Designing a minibinder against the autoproteolytic subunit of DNA polymerase V

The target is the autoproteolytic subunit of the error-prone translesion DNA polymerase V from Pseudomonadota: MFPLFYAHATFVGCAAFDAPPQPLPIGAAAVQLGFPSPAEDFEEDRLDLNRLLVRNPLATYIYRASGHSMARAGVLDGDLLVVDRSVTPQNGSLVMAVWEGNQPACKILRICERHIELHSANPEFPPIVIESCTEVEVFVVVSIARQVKRAAVPRAAGA

The starting design is an 86-residue minibinder: QREFKLRWFRYQSAFYKAADIEARKLDRGGQRLFRAGLDQYLFLLKNDPEFKEKVKNMSDEELEKFATEKVNEFAEEFKKFLEKNQ

Predicted complex (target, then binder):
């Protein structure tokens, strides 16, 4: 009977096996005050964002974060979480965790002597204590993608 | 014991690293089927007492080699499955 198995979070949003390569030029931005002219200092290096963010497409899933409990860890509502199951979880890893039939949740992993803990980035919530690795699936979040759709309208300068 | 918990995490990551190499040899439909089979295979291994006993004393290098061997075994069986179902 299927309820006797813990399901992987195998609901697909996979990283795109299918996307064609899209190398984009990298600006040679100066670290000095003000930007130098890109035309004068531009390097010809190129970057494919899919290749940067997705190293192992077979093991990589995309989730959308909802809520604000992880904001102090840099995860905002609506962020895309790039989750790579081929990366070994370590103490302090940002993870997607699935346990006891709960919806997948973004947490901070703590590996303790006899158990693991799943922490929110909100200290008002106690960590979830899990005694056995067979009770939980954890997958490392390797990057966060945030699409900026609309910025707040700047106030007029009072100068 | 914490020891198996850490072994499992490392095995799983090594397994998926090796699996990516084999998956790149398949078309997109094959890759989806391959992933599903691997996920089920790992679930069964996670609960296998003989597997648990075998990996307890492996070094990290031995564990990674063992994961690669298991992926290769699965990939060969998967190839046979595809040929049989053409």
């Amino acid at each position: 009977m299927f309820p006797l198995f813990y399901a992987h979070a195998t609901f697909v949003g996979c990283a795109a096996f299918d996307a064609p390569p899209q190398p984009l030029p990298i600006g040679a931005a100066a670290v000095q005050l003000g930007f130098p002219s890109p035309a004068e200092d531009f390097e010809e290096d190129r970057l494919d964002l899919n290749r940067l963010l997705v190293r192992n497409p077979l093991a990589t899933y995309i989730y959308r974060a909802s809520g604000h409990s992880m904001a102090r860890a840099g995860v905002l509502d609506g962020d895309l979480l790039v989750v790579d199951r081929s990366v070994t979880p370590q103490n302090g890893s940002l993870v997607m965790a699935v346990w006891e039939g709960n919806q997948p949740a973004c947490k901070i992993l703590r590996i303790c002597e006899r158990h693991i803990e799943l922490h929110s980035a909100n200290p008002e919530f106690p960590p979830i204590v899990i005694e056995s690795c067979t009770e939980v699936e954890v997958f490392v979040v390797v990057s966060i993608a945030r699409q900026v759709k609309r910025a707040a309208v700047p106030r007029a300068a009072g100068a | 014991q914490r020891e198996f918990k850490l072994r499992w995490f490392r095995y799983q990551s090594a397994f998926y690293k090796a699996a990516d190499i084999e998956a790149r040899k398949l078309d997109r439909g094959g890759q989806r089927l391959f992933r599903a089979g691997l996920d089920q295979y790992l679930f069964l291994l996670k609960n296998d007492p003989e597997f648990k006993e075998k990996v307890k004393n492996m070094s990290d290098e031995e564990l990674e080699k063992f994961a690669t061997e298991k992926v290769n075994e699965f990939a060969e069986e998967f190839k046979k499955f595809l040929e049989k179902n053409q």

The site spans the target's Arg85 to Pro89 loop, strand residues such as Ile111 and Val138, and a patch around Phe17, Leu58 and Tyr61. The binder's first helix lies across the loop, while its second runs from the patch toward the target's Glu137. All structures here are computer models, and all outcomes are predictions drawn from them, not measurements.

1. The binder's Lys46, in the second helix, forms a salt bridge with the target's Glu137. Could p.Lys46Ile cost the binder some of its grip? Yes, the predicted grip loosens, and the starting design stays. The variant cannot be placed reliably on the target. Isoleucine has no charge to offer an acidic neighbour, which may explain the loss.

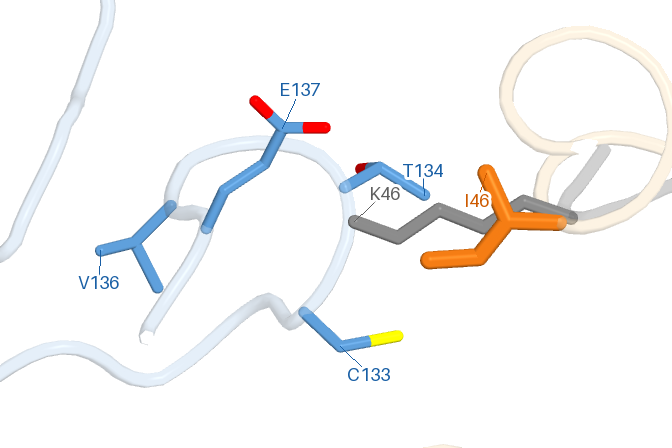
The p.Lys46Ile change near the target's Cys133, Thr134, Val136 and Glu137, with the old side chain gray, the new one orange and target residues blue, as in all the close-ups. Here and below, any dashes link polar atoms that lie close in one sampled model; some don't hold up in repeat predictions, and the text doesn't count them.

2. The binder's Gln31, in the second helix, rests against the target's Phe17. How does p.Gln31Arg affect the bound state? Its predicted stability is about the same, and the change is not kept. Arginine can lie against an aromatic ring much as glutamine can, but the variant's placement is too uncertain to say whether it does.

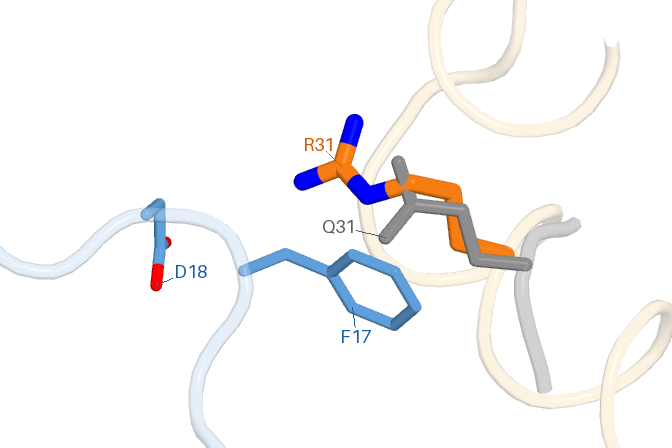
The p.Gln31Arg change beside the target's Phe17 and Asp18.

3. The binder's Phe43, also in the second helix, has no lasting contact with the target. Is the effect of p.Phe43Lys on affinity positive, negative or null? Roughly null, by prediction, so Phe43 stays. Lysine finds no regular partner either, which probably explains why so different a side chain matters so little.

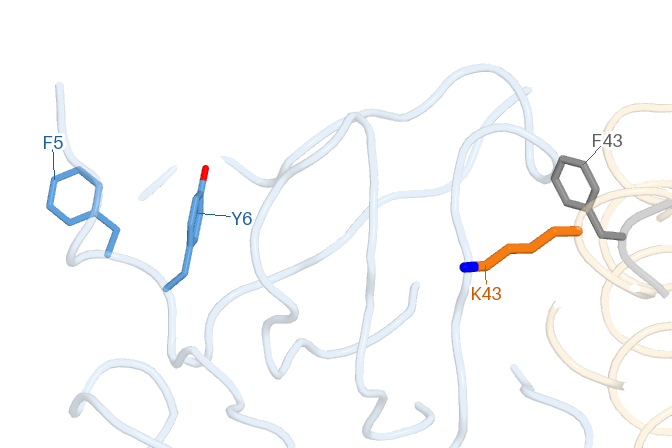
The p.Phe43Lys change with the target's Phe5 and Tyr6.

4. The binder's Glu3 sits in the loop before the first helix and makes no consistent target contact. What is the verdict on p.Glu3Pro? It is predicted to be beneficial, and the variant becomes the best design so far. Pro3 only grazes the target's Glu113, but the binder's Lys5 leaves the target's Ile116 and Cys133 to hydrogen-bond with the backbone of Glu131, Ser132 and Thr134. The salt bridge from the binder's Lys46 to the target's Glu137 is lost. Proline restricts the backbone and may set the start of the helix in a way that suits Lys5.

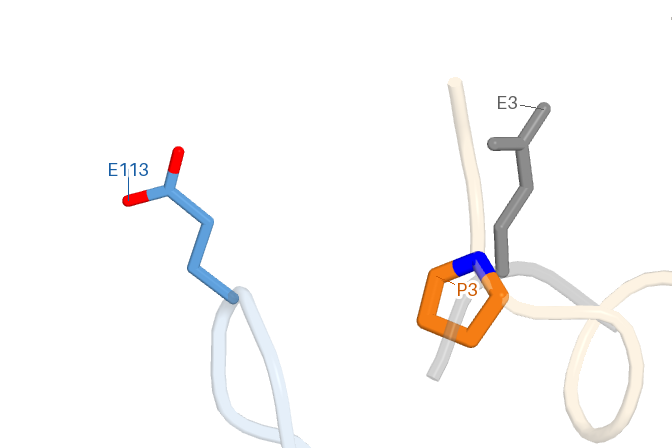
The p.Glu3Pro change near the target's Glu113, with the earlier binder superimposed on the variant's pose.

5. The binder's Pro3 now just brushes the target's Glu113. What affinity change is expected for p.Pro3Arg? A decrease, so proline stays. No dependable pose emerges, although arginine could in principle pair with that glutamate. With both glutamate and arginine faring worse than proline, backbone shape seems to matter more here than charge.

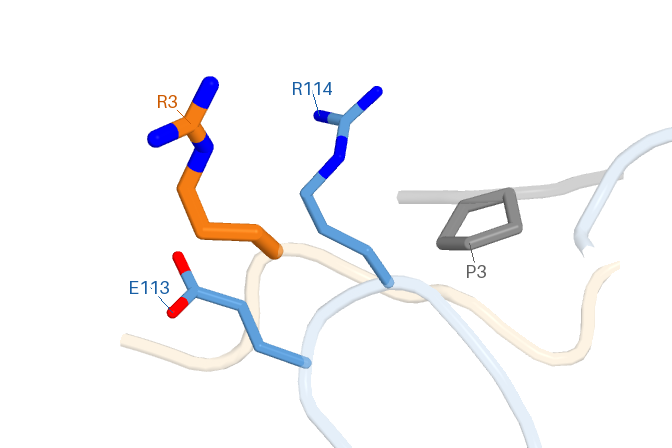
The p.Pro3Arg change near the target's Glu113 and Arg114, with the variant superimposed on the earlier design's pose.

6. The binder's Arg35, in the second helix, lies against the target's Cys14, Phe17 and Leu58 and hydrogen-bonds to the backbone of Pro57, Leu58 and Thr60. Which way does p.Arg35Lys shift affinity? Neither way to any real extent, the model predicts, and arginine stays. Lysine keeps the packing and the bond to Leu58, and trades the other backbone bonds for packing and a hydrogen bond with the target's Tyr61. A long chain with a positive, hydrogen-donating tip appears to serve in either form.

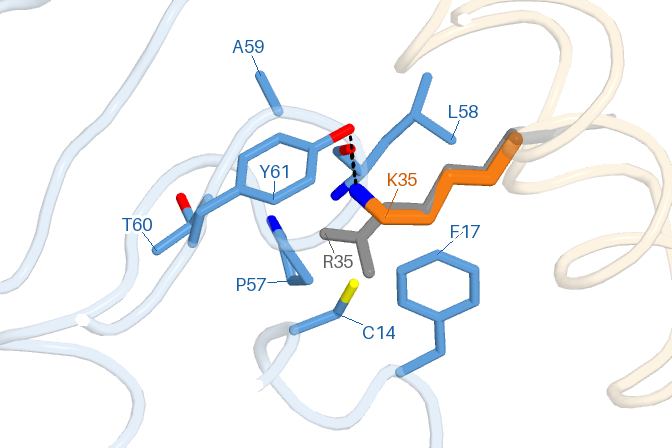
The p.Arg35Lys change among the target's Cys14, Phe17 and Pro57 to Tyr61.

7. The binder's Leu6, in the first helix, leans on the target's Ile111. Could p.Leu6Arg weaken the binder's hold? Yes, the modelled hold weakens, and leucine stays. Arginine still reaches Ile111, but the binder's Lys5 gives up its bonds to the backbone of the target's Glu131, Ser132 and Thr134 and settles against His115 and Ile116. A charged group probably suits the nonpolar Ile111 poorly, unsettling this end of the helix.

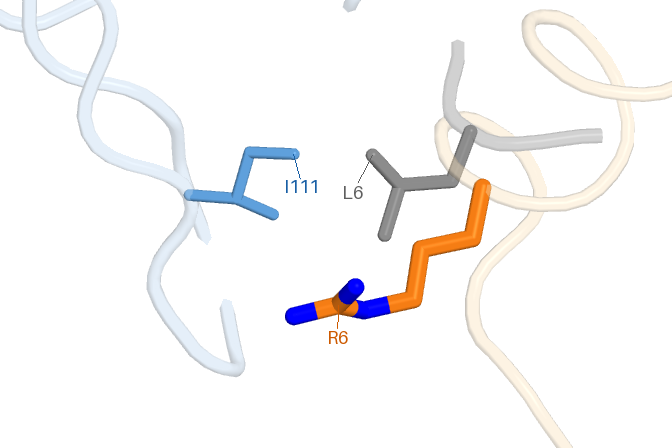
The p.Leu6Arg change beside the target's Ile111.

8. The binder's Phe9, a turn further along, sits against the target's Pro89 and Val138. How would you characterise the impact of p.Phe9Val on the bound state? It is predicted to be destabilising, so Phe9 stays. The model gives the variant no trustworthy position. Valine is nonpolar but likely too short to fill the space, and its branching near the backbone is less suited to a helix.

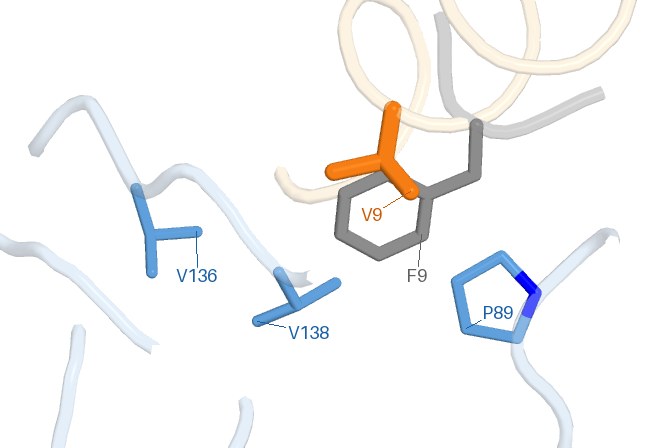
The p.Phe9Val change with the target's Pro89, Val136 and Val138.

9. The binder's Ser13, in the first helix, nestles against the target's Ser86, Val87 and Thr88 and hydrogen-bonds to Thr88. Is the effect of p.Ser13Ala positive, negative or null? The predicted effect on affinity is positive, and alanine joins Pro3 in the best design so far. The hydrogen bond goes, but the packing remains, and the binder's Arg10 now meets the target's Thr88. Alanine favors a helix and has no hydroxyl to strip of water, which may outweigh the lost bond.

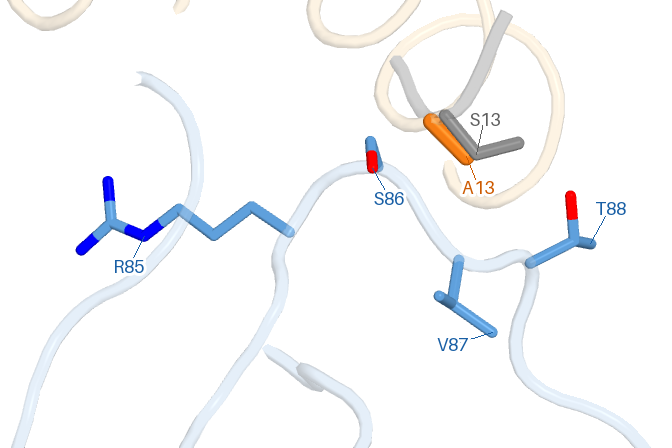
The p.Ser13Ala change against the target's Arg85, Ser86, Val87 and Thr88.

10. The binder's Phe9 at this point touches the target's Pro89, Ile116 and Val138. What is the verdict on p.Phe9Ser? Detrimental, by prediction, and it is dropped. Serine keeps Pro89 and hydrogen-bonds to the backbone of Val138, but no longer packs against Ile116 or Val138. The binder's Lys5 also loses its bonds to the target's Ser132 and Thr134, as does the binder's Tyr16 to the target's Arg85. As with valine, the side chain seems too small, and a new hydrogen bond does not compensate.

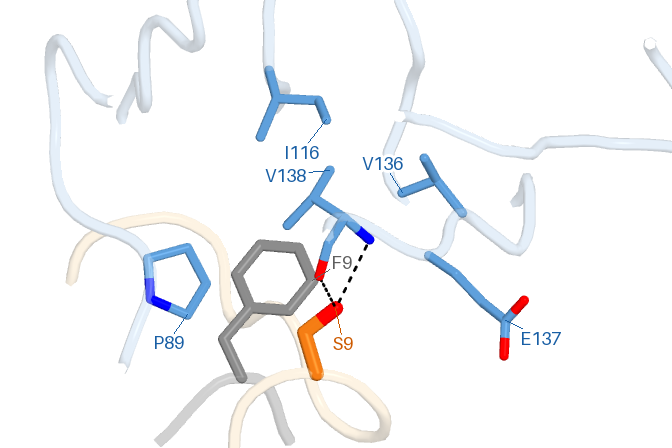
The p.Phe9Ser change with the target's Pro89, Ile116 and Val136 to Val138.

11. The binder's Arg10, in the first helix, lies over the target's Thr88. What affinity change is expected for p.Arg10Tyr? A decrease, so arginine stays. Tyrosine touches Thr88 too, and the binder's Lys5 gains some packing on the target's Ser132. These contacts do not explain the result.

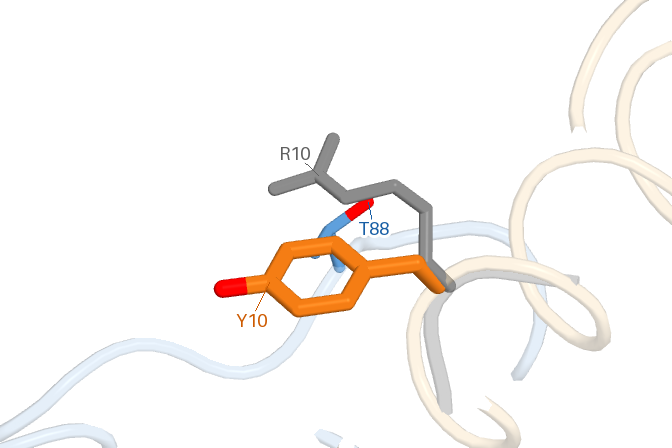
The p.Arg10Tyr change beside the target's Thr88.

12. The binder's Phe9 still meets the target's Pro89, Ile116 and Val138. In which direction does p.Phe9Tyr move affinity? Neither, with predicted affinity about unchanged, and phenylalanine stays. Tyrosine keeps Pro89 and Val138, exchanges Ile116 for Glu137 and hydrogen-bonds to the backbone of Val136. The binder's Lys5 and Lys46 both lose contact with the target's Val136. The ring probably preserves the essential packing while the gains and losses around it cancel.

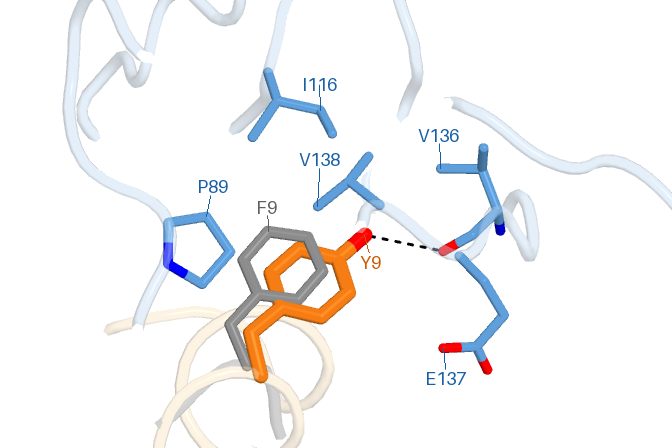
The p.Phe9Tyr change with the target's Pro89, Ile116 and Val136 to Val138.

13. The binder's Lys46 now forms a salt bridge with the target's Glu135 and a hydrogen bond to the backbone of Val136. Could p.Lys46Leu cost the binder some grip? Yes, the predicted grip loosens greatly, and lysine stays. Like the isoleucine variant, this one has no reliable pose. Lysine's partners vary between models, but this acidic edge of the target seems to call for its charged, hydrogen-donating tip.

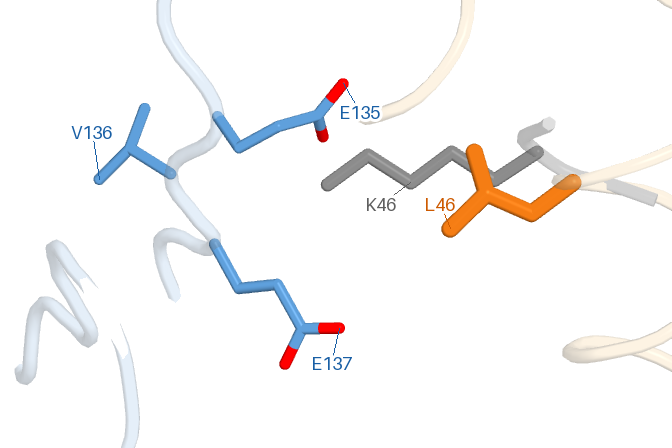
The p.Lys46Leu change beside the target's Glu135, Val136 and Glu137.

14. The binder's Leu6 remains in contact with the target's Ile111. What does p.Leu6Asn do to the bound state? It destabilises it in the model and is not kept. Asparagine hardly reaches Ile111, and the binder's Lys5 again leaves the backbone of the target's Glu131, Ser132 and Thr134, this time for Glu113 and Ile116. Both polar replacements displace Lys5, suggesting that leucine's nonpolar contact helps hold it in position.

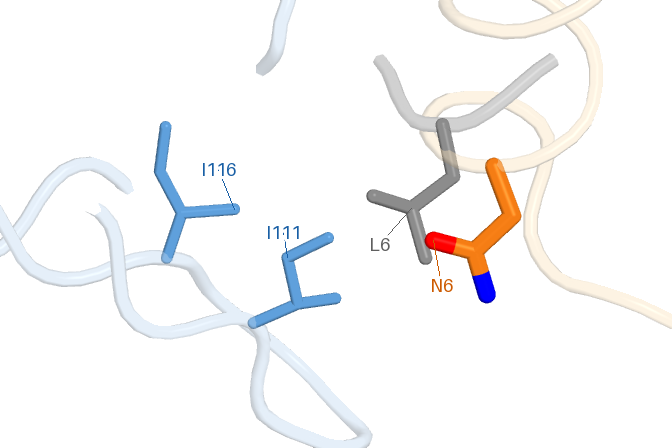
The p.Leu6Asn change with the target's Ile111 and Ile116.

15. The binder's Asp39, in the second helix, hydrogen-bonds to the target's Tyr61 and forms a salt bridge with Arg85. Is the effect of p.Asp39Glu positive, negative or null? Strongly positive for predicted affinity, so it joins Pro3 and Ala13 in the best design so far. Glutamate keeps the hydrogen bond and also packs against Tyr61, while the salt bridge disappears. Its extra methylene may fit the ring better, and glutamate suits a helix better than aspartate, though the contacts alone hardly account for so large a gain.

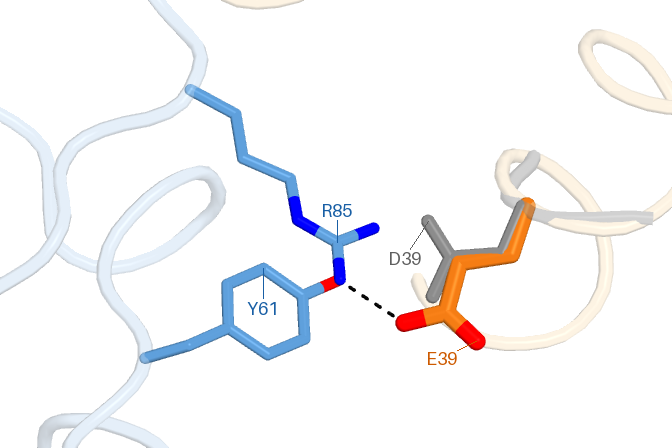
The p.Asp39Glu change with the target's Tyr61 and Arg85.

16. The binder's Gln1, at the tip of the chain, has no persistent target contact. What is the verdict on p.Gln1Ser? It is predicted to be about neutral and is not kept. Serine also stays clear of the target, the likely reason it matters little. The binder's distant Arg35 gains a hydrogen bond to the backbone of the target's Ala15, with no evident benefit.

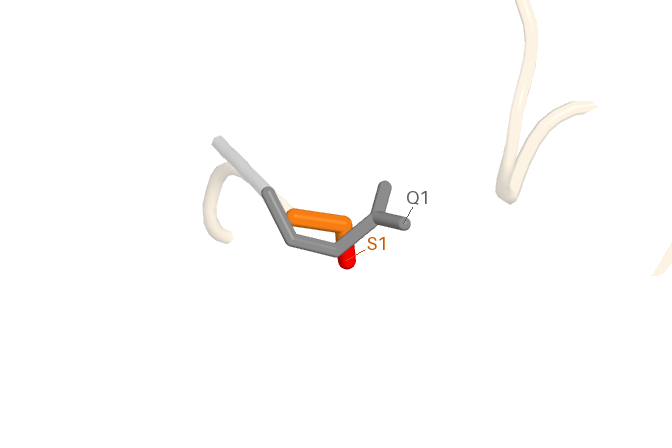
The p.Gln1Ser change, with no target residue near enough to draw.

17. The binder's Phe9 now rests on the target's Pro89 and Val138. What affinity change is expected for p.Phe9Met? None to speak of, and phenylalanine stays. Methionine meets the same residues, while the binder's Pro3 and Lys5 pick up contacts with the target's Arg114 and Ile130, respectively. Taken with valine, serine and tyrosine, this suggests that the position needs reach and nonpolar bulk, with or without a ring.

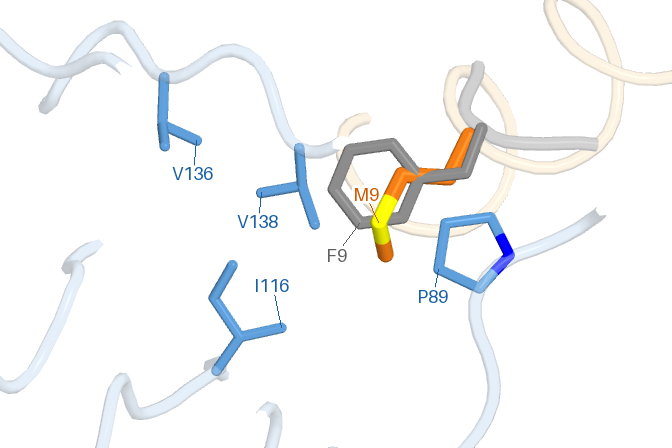
The p.Phe9Met change with the target's Pro89, Ile116, Val136 and Val138.

The best design overall is p.Glu3Pro + p.Ser13Ala + p.Asp39Glu, which has a confidently modelled interface and is predicted to bind far better than the starting design: QRPFKLRWFRYQAAFYKAADIEARKLDRGGQRLFRAGLEQYLFLLKNDPEFKEKVKNMSDEELEKFATEKVNEFAEEFKKFLEKNQ

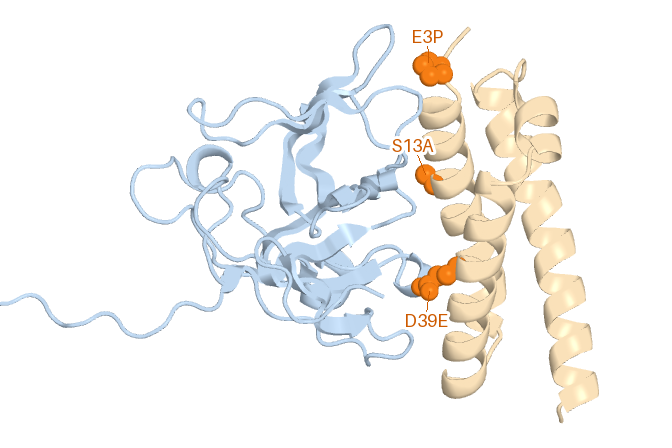
The whole final complex, with the target pale blue, the binder pale orange and the side chains that differ from the start as orange spheres.

What does this target want from a binder? Along the binder's first helix, the predictions favor leucine at position 6 against the target's Ile111, a large, mostly nonpolar side chain at 9 against Pro89 and Val138, and alanine over serine at 13 against Ser86 to Thr88. Proline at 3 is preferred, apparently because it helps the binder's Lys5 reach the backbone of the target's Glu131 to Thr134 loop.

Along the second helix, they favor arginine or lysine at 35 by the target's Leu58, glutamate at 39 against Tyr61, and lysine at 46 by Glu135 to Glu137. The binder's Tyr16, Asp20, Ala23 and Phe34 also carry the modelled interface, around the target's Asn56, Leu58 and Arg85, but no step tests them. Binder positions 1, 31 and 43 tolerate the replacements tried.

The predictions disfavor arginine at binder position 3, polar residues at 6, short side chains at 9, tyrosine at 10 and aliphatic replacements at 46. They also caution against judging a design by its polar bonds alone, since each change carried forward gives up a hydrogen bond or salt bridge.